# Side chains at a nanobody interface with HypA

The target is the bacterial hydrogenase nickel incorporation protein HypA.

Target sequence: MHELSLLNDLFKKIETVVMDNNAERATHVTVQLGALAHISPNHLREHFDQAKPGTSAENADLEVHLTEQNHPQAQDIMLESIEVE

Starting nanobody, numbered sequentially along the chain: QVQLQESGGGLVQPGGSLRLSCAASGFTLDDYIMSWVRQAPGEGREWVSSISYSGRYTLYAKSVKGRFTIARDNVKNTLYLLMDSLKSDDTAVYYCAKGLGPPSESGTSWGQGTQVTVSS

The predicted pose of the binder on its target:
């Protein structure tokens, strides 16, 4: 399933950033969601919350920004920013 | 092709210890969250433990926390479950699982399982 693969890639990127900054965990994660990714922001948030236990994002809030349909990455989830502690 | 092969099960007495292994081939272990699940006779599969991509973050079911330790060796492409203080309730077939989502979802990879039997 494409959305689980995108979510897996996102969690791996989050863990990399947290470790590269010598932090313990992410506290807030902001993503750009491609308008053509065929998942709503609420659906993405539900999957994120379900999958985040046991990861670097376990306690993180997810903020989702939709991209426009003509954006080059319209079919992807793109990491925009991470706050860490 | 993706394959997972569990080993290390056996018959042990209550209070005993075992180390389970899960050798992965066809994919790079550190690209995925990995989990152990178990299935007792006549029951559904029960999630046991999960470990993050680097191994830094781990999560355990309440029933095994403090007794079991999940570990990964990304160089050997192998997942481990170290089981101590085993109880009869731990008797089950143990499986490793690749990826996100519930163990029962389509697309989650499973091995053949390894039997752990705890009895006197």
């Amino acid at each position: 399933m494409h959305e689980l693969s995108l979510l897996n890639d996102l969690f791996k990127k989050i863990e990399t950033v947290v470790m590269d900054n010598n932090a313990e965990r992410a506290t807030h994660v902001t993503v750009q969601l491609g308008a053509l990714a065929h998942i709503s922001p609420n659906h993405l948030r539900e999957h994120f919350d379900q999958a985040k236990p046991g990861t670097s994002a376990e306690n993180a809030d997810l903020e989702v920004h939709l991209t426009e349909q003509n954006h080059p990455q319209a079919q992807d989830i793109m990491l925009e920013s991470i706050e860490v502690e | 092709q993706v394959q997972l092969q569990e080993s290390g099960g056996g018959l042990v007495q209550p209070g005993g210890s075992l180390r389970l292994s899960c050798a992965a081939s066809g994919f790079t272990l550190d690209d995925y969250i990995m989990s152990w699940v178990r299935q007792a006779p006549g029951e559904g599969r029960e999630w046991v433990s999960s470990i993050s991509y680097s191994g830094r973050y781990t999560l355990y079911a309440k029933s095994v926390k403090g007794r079991f330790t999940i570990a990964r060796d990304n160089v050997k492409n192998t997942l481990y479950l170290l089981m101590d203080s085993l109880k009869s309730d731990d008797t089950a077939v143990y499986y490793c699982a690749k990826g996100l989502g519930p163990p029962s979802e389509s697309g989650t990879s499973w091995g053949q399982g390894t039997q752990v039997t705890v009895s006197s």

Every structure and binding outcome here comes from prediction, not measurement.

## CDR2 and CDR3 along the target's helices and loops

Within the starting binder, our first template, the Y53K substitution sharply decreases predicted affinity for the target. Y53, in CDR2, lies against target helix residues N8, F11, K12 and E15, and hydrogen bonds to both the side chain and the backbone of N8. With lysine, the binder cannot be placed reliably, so we must reason from what is removed. A flexible chain probably cannot cover the surface that the ring does, and it would bring a positive charge near target K12. The template keeps Y53.

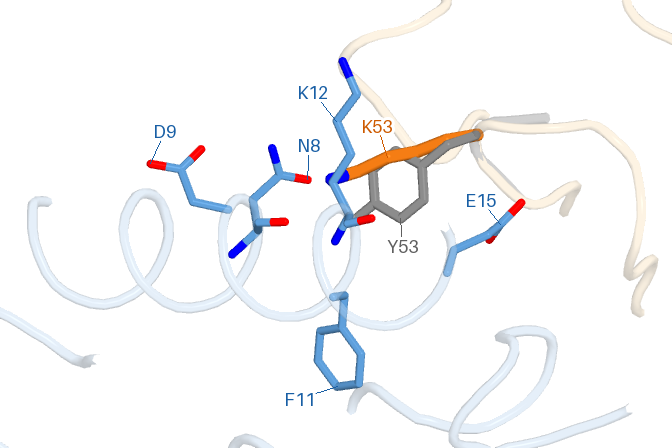
Y53K beside target N8, F11, K12 and E15, with the variant laid onto the template's pose, the old side chain in gray, the new one in orange and target residues in blue. In every panel, a dashed line is a polar contact in that particular model; the text follows the consensus of the predictions, so the two can differ.

Under R56K, also in CDR2, computed affinity holds steady. Arginine hydrogen bonds to the backbone of target loop residue A23, and lysine makes the same bond. Both are long, positively charged donors, which may explain why either serves. With no gain, the template stays as it is.

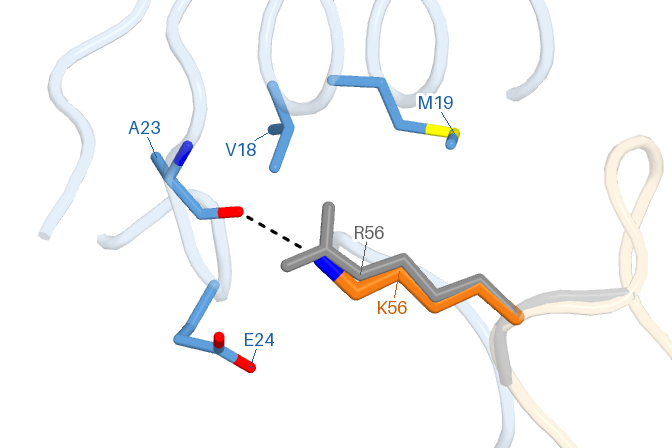
R56K with target V18, M19, A23 and E24.

L100K, applied to CDR3, is predicted to yield a far looser binder. Leucine rests against target L7, N8 and F11, on the helix that binder Y53 also touches, while the lysine design has no dependable bound model. This patch is largely hydrophobic, and burying a charge there would likely cost hydration with little in return. L100 stays.

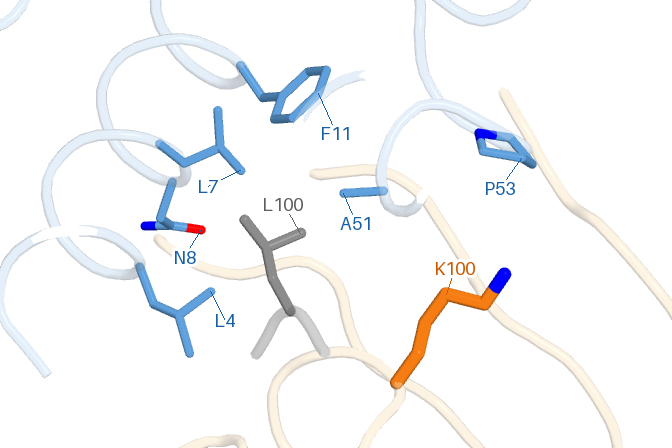
L100K laid onto the template's pose, near target L7, N8, F11 and A51.

Under Y57L, in CDR2, modelled binding is much worse. Y57 spans target E15, R25, T55 and S56 and hydrogen bonds to the backbone of target E24, so a single side chain reaches helix, strand and loop. The leucine design's placement is too uncertain to assign contacts. Leucine is shorter and has no polar tip, which suggests that hydrophobicity alone is not enough here. The template retains tyrosine.

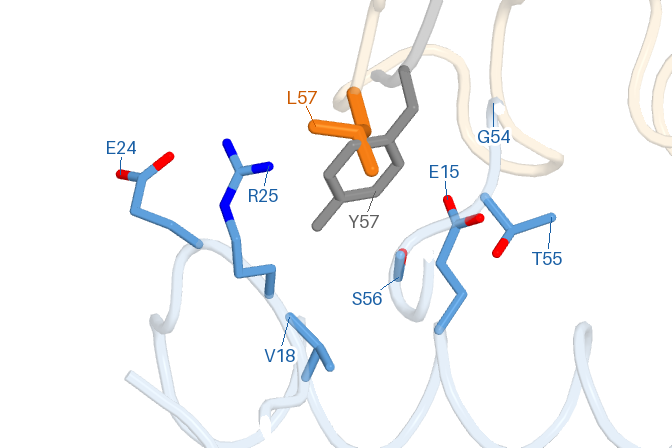
Y57L among target E15, E24, R25, T55 and S56.

When S52Y is applied, contact with the target is expected to weaken greatly. The small CDR2 serine hydrogen bonds to target E15, and with tyrosine no trustworthy arrangement of the complex emerges. Tyrosine also has a hydroxyl, but carries it much farther from the backbone, on a ring that probably does not fit. S52 is kept.

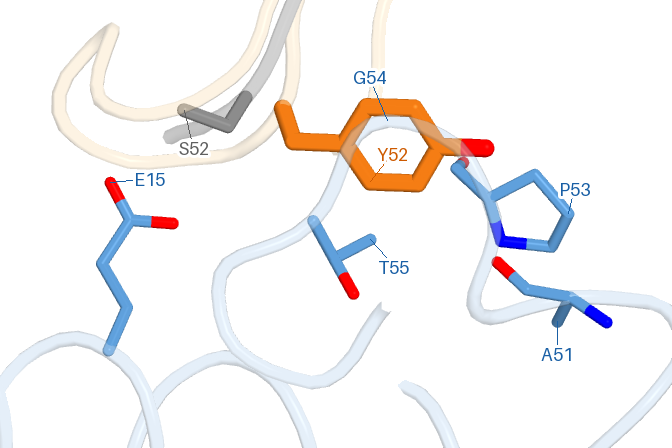
S52Y laid onto the template's pose, near target E15, P53, G54 and T55.

If the binder undergoes L59F, its complex with the target is predicted to form less readily. L59, in CDR2, sits against target loop residues P53 and G54. Phenylalanine touches target G54 and T55 instead, and binder Y57 loses its own contact with T55. The larger ring thus seems to gain surface at a neighbor's expense. The setback is milder than those at positions 52 and 57, but the template keeps leucine.

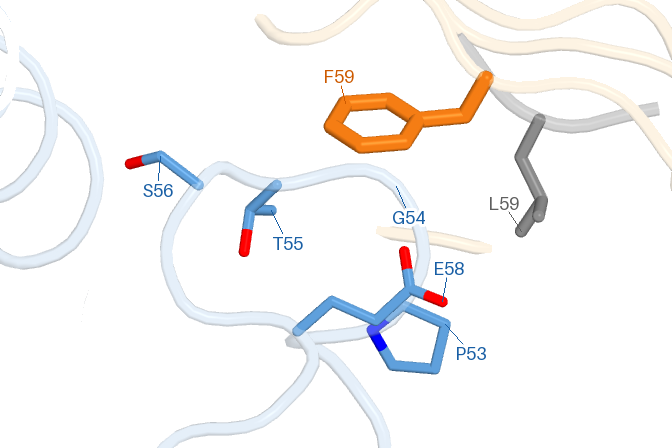
L59F against target P53, G54, T55 and S56.

## Farther along CDR3

The G107F substitution increases the binder's predicted affinity. Neither glycine nor phenylalanine at this CDR3 position touches the target consistently, and the differences appear elsewhere in the loop. Binder P103 now meets target P53 and binder S104 meets target Q50, while binder L100 loses contact with target N8 and F11. Replacing glycine restricts the backbone, so the benefit may come from a change in loop shape, although the contacts do not establish this. The G107F design becomes the template.

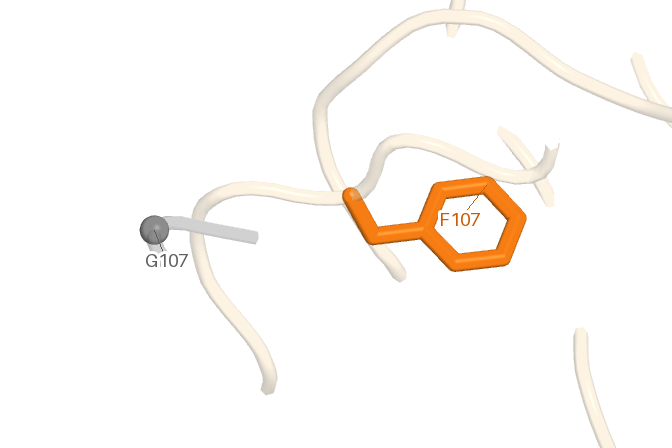
G107F with the previous binder laid onto the new pose and no target residue near enough to draw.

Under S106F, at the adjacent position, computed affinity goes up. In the template, S106 touches only target L4. Phenylalanine keeps that contact and extends to target helix residues H47, Q50 and A51. Binder L100 also regains target N8 and F11, while the contacts just acquired by binder P103 and S104 disappear. The likely advantage is that a broad, nonpolar ring covers helical surface that serine cannot reach. F106 joins F107 in the template.

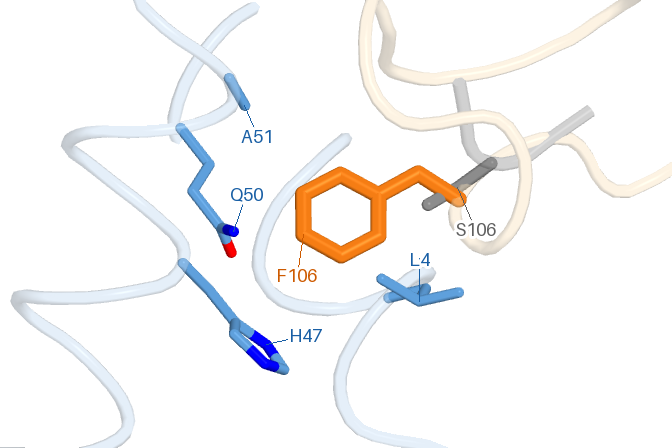
S106F with target L4, H47, Q50 and A51.

## Contact residues and their neighbors in CDR2 and CDR3

Y57S, applied to this template, yields a much looser binder in the prediction. Here Y57 lies against target E15, E24, R25, T55 and S56 and bonds to the E24 backbone. Serine retains only the contact with T55. Binder R56 picks up contact with target E15 and a hydrogen bond to the E24 backbone, but this evidently does not compensate. Together with Y57L, the result suggests that neither a nonpolar side chain nor a hydroxyl suffices without tyrosine's reach and flat surface. Y57 remains.

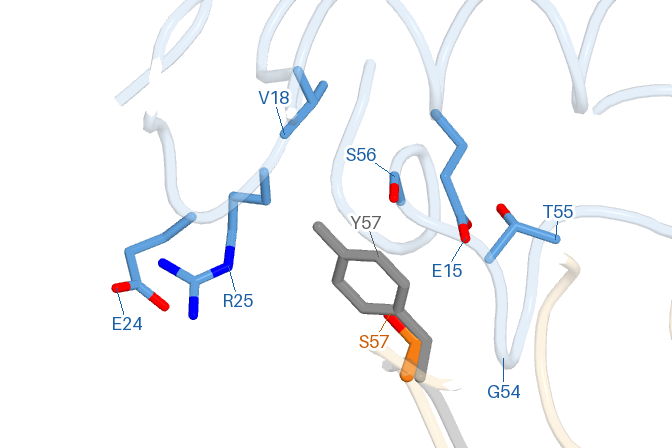
Y57S among target E15, E24, R25, T55 and S56.

Under S104L, in CDR3, predicted binding is better. Neither serine nor leucine makes a lasting contact with the target, and no contact is gained or lost elsewhere, so the contacts leave this result unexplained. An effect on the loop's own conformation is one possibility. L104 is carried forward with F106 and F107.

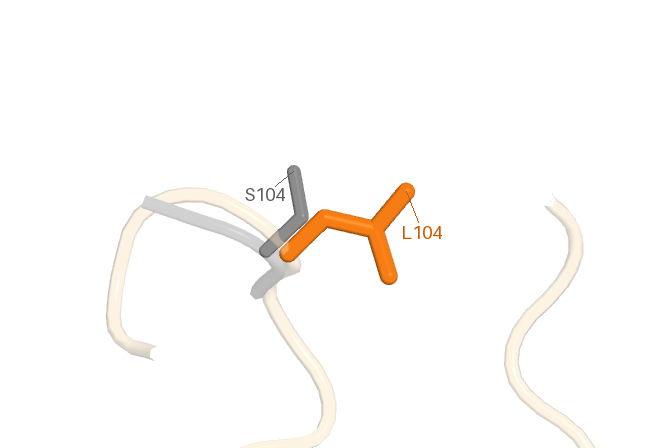
S104L, with no target residue close enough to be shown.

When L100P is applied, the modelled association with the target weakens severely. Leucine at this CDR3 position now touches target L7, N8, F11 and A51, of which proline keeps only A51. The effects spread: binder Y53 no longer packs against target N8, and binder R56 loses target M19, although binder T108 gains target L4. Proline has less reach and constrains the backbone, which may shift how the binder sits. Like lysine, it appears unable to give this patch the hydrophobic cover that leucine does. The template keeps L100.

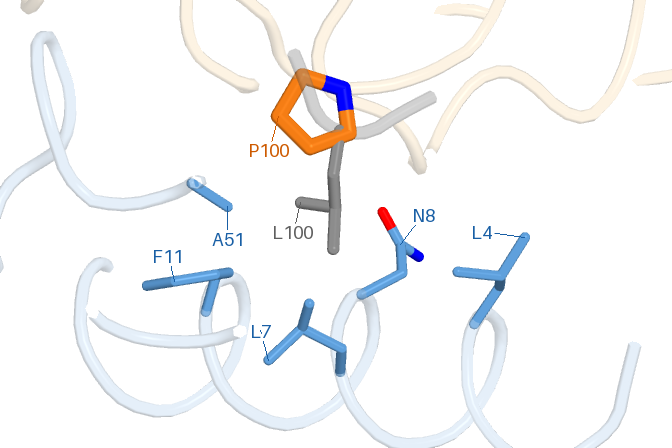
L100P beside target L4, L7, N8, F11 and A51.

If the binder undergoes S52Y in its current form, the complex is again expected to form far less readily. The serine that bonds to target E15 is removed, and no reliable bound structure results. The three CDR3 substitutions do not make tyrosine tolerable, which is consistent with a local shortage of space in CDR2. The template is unchanged.

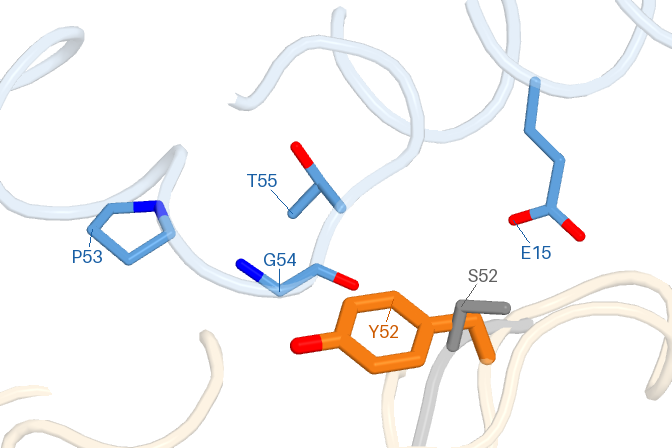
S52Y with target E15, P53, G54 and T55.

## Polar groups across the three CDRs

Within CDR3, the F106Y substitution does not appreciably alter predicted affinity. Tyrosine covers target L4, H47, Q50 and A51 just as phenylalanine does, and adds a hydrogen bond to H47. An extra bond need not help, because its partners must give up bonds to water to form it. Across serine, phenylalanine and tyrosine, the ring's packing appears to be what matters. F106 stays.

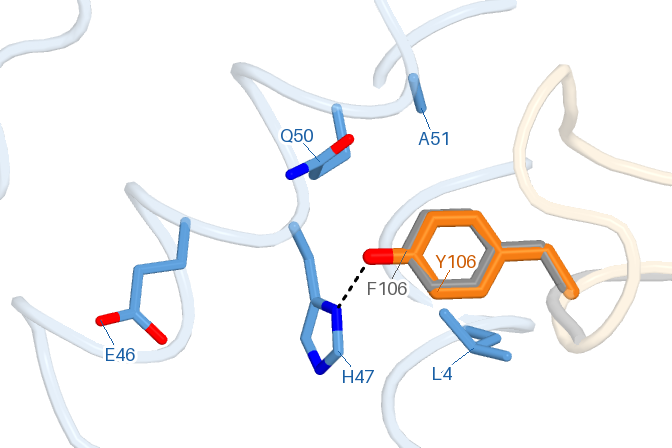
F106Y against target L4, H47, Q50 and A51.

Under R56V, in CDR2, modelled affinity stays about level. In this template, arginine touches target M19, hydrogen bonds to the backbone of target A23 and forms a salt bridge with target E24. Valine preserves only the M19 contact. Since lysine was also tolerated earlier, the polar interactions here probably contribute little net stability, perhaps because ordering a long side chain offsets them. The template retains R56.

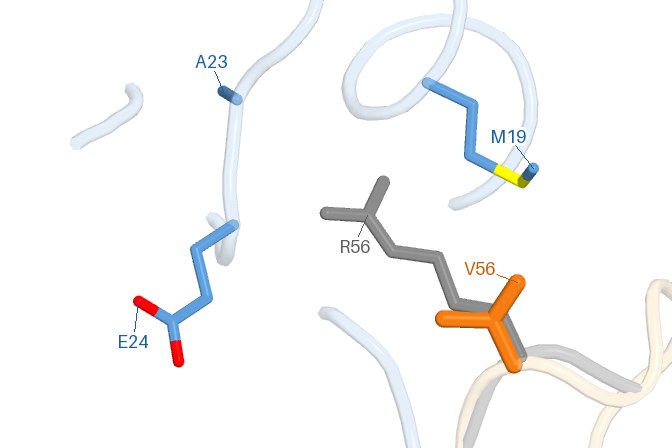
R56V near target M19, A23 and E24.

D31T, applied to CDR1, yields a binder predicted to be roughly equivalent to the template. Aspartate forms a salt bridge with target K12, and its backbone hydrogen bonds to target N8. Threonine loses the charge pair but keeps the backbone bond, which needs no particular side chain. This salt bridge also seems dispensable, as is common when water competes for the charges. D31 is left in place.

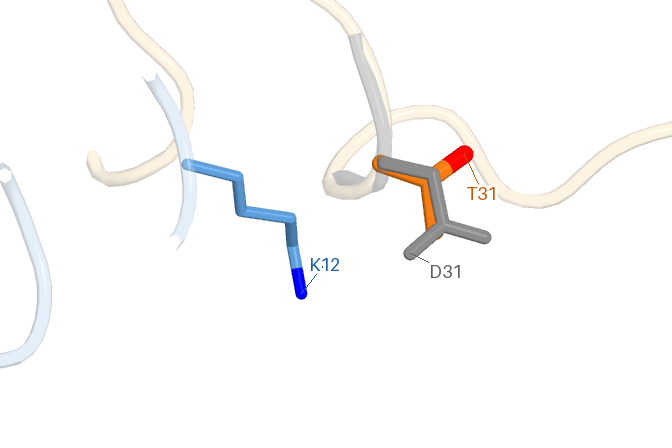
D31T beside target K12.

Under S54T, computed binding is essentially unaffected. This CDR2 serine hydrogen bonds to target E15 through both backbone and side chain, and rests against target M19. Threonine reproduces all of this. Its hydroxyl lies at the same distance from the backbone, and there is apparently room for the added methyl group. The template keeps S54.

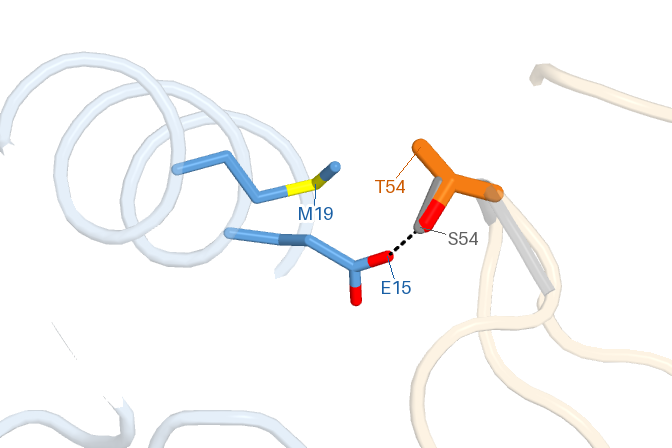
S54T with target E15 and M19.

When S52R is applied, the hold on the target is predicted to weaken drastically. Serine hydrogen bonds to target E15, and although arginine could in principle pair with that glutamate, the design gives no credible bound arrangement. Tyrosine and arginine differ in chemistry but are both large, so crowding is the simplest inference for both. S52 is retained.

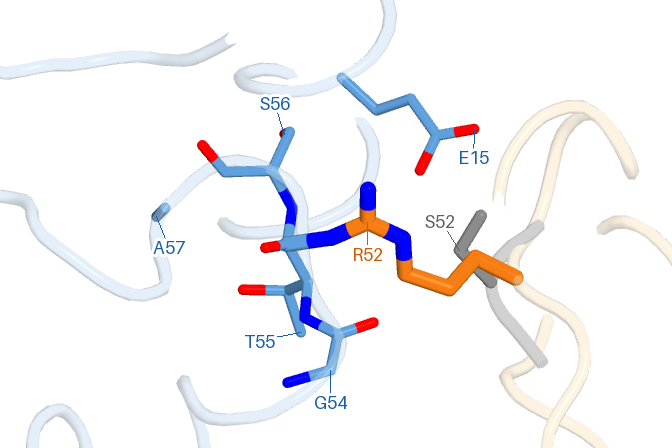
S52R near target E15, G54, T55 and S56.

## The interface as a whole

The best design overall carries S104L, S106F and G107F, all in CDR3. Its predicted binding is far better than that of the starting nanobody, and its interface is modelled with confidence.

Final sequence: QVQLQESGGGLVQPGGSLRLSCAASGFTLDDYIMSWVRQAPGEGREWVSSISYSGRYTLYAKSVKGRFTIARDNVKNTLYLLMDSLKSDDTAVYYCAKGLGPPLEFFTSWGQGTQVTVSS

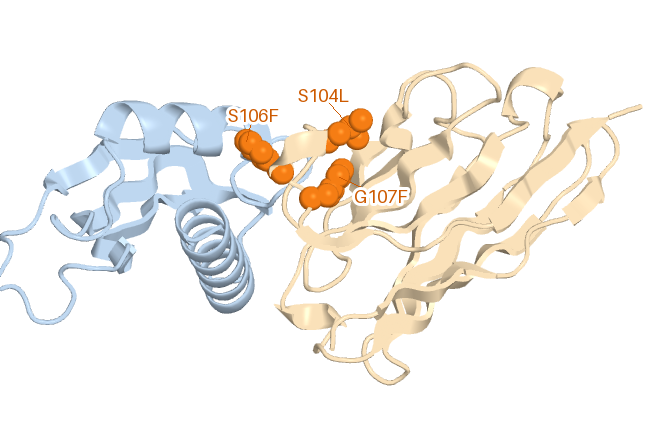
The final complex, with the target in pale blue, the binder in pale orange and the side chains that differ from the start as orange spheres.

In CDR3, the predictions favor hydrophobic cover for HypA's helices: leucine at binder position 100 against target L7, N8, F11 and A51, and an aromatic ring at 106, either phenylalanine or tyrosine, against target L4, H47, Q50 and A51. They also favor binder L104 and F107, although neither has a steady target contact and their roles remain uncertain.

In CDR2, they favor tyrosines at binder positions 53 and 57, each combining broad packing with hydrogen bonding, and small hydroxyl side chains facing target E15: serine at 52, and serine or threonine at 54. Leucine suits binder position 59 better than phenylalanine. Binder positions 31 and 56 are more permissive, and each can give up its salt bridge with little predicted effect.

The changes to avoid, according to the predictions, are bulk at binder position 52, lysine at 53 or 100, proline at 100, and a shorter side chain in place of the tyrosine at 57.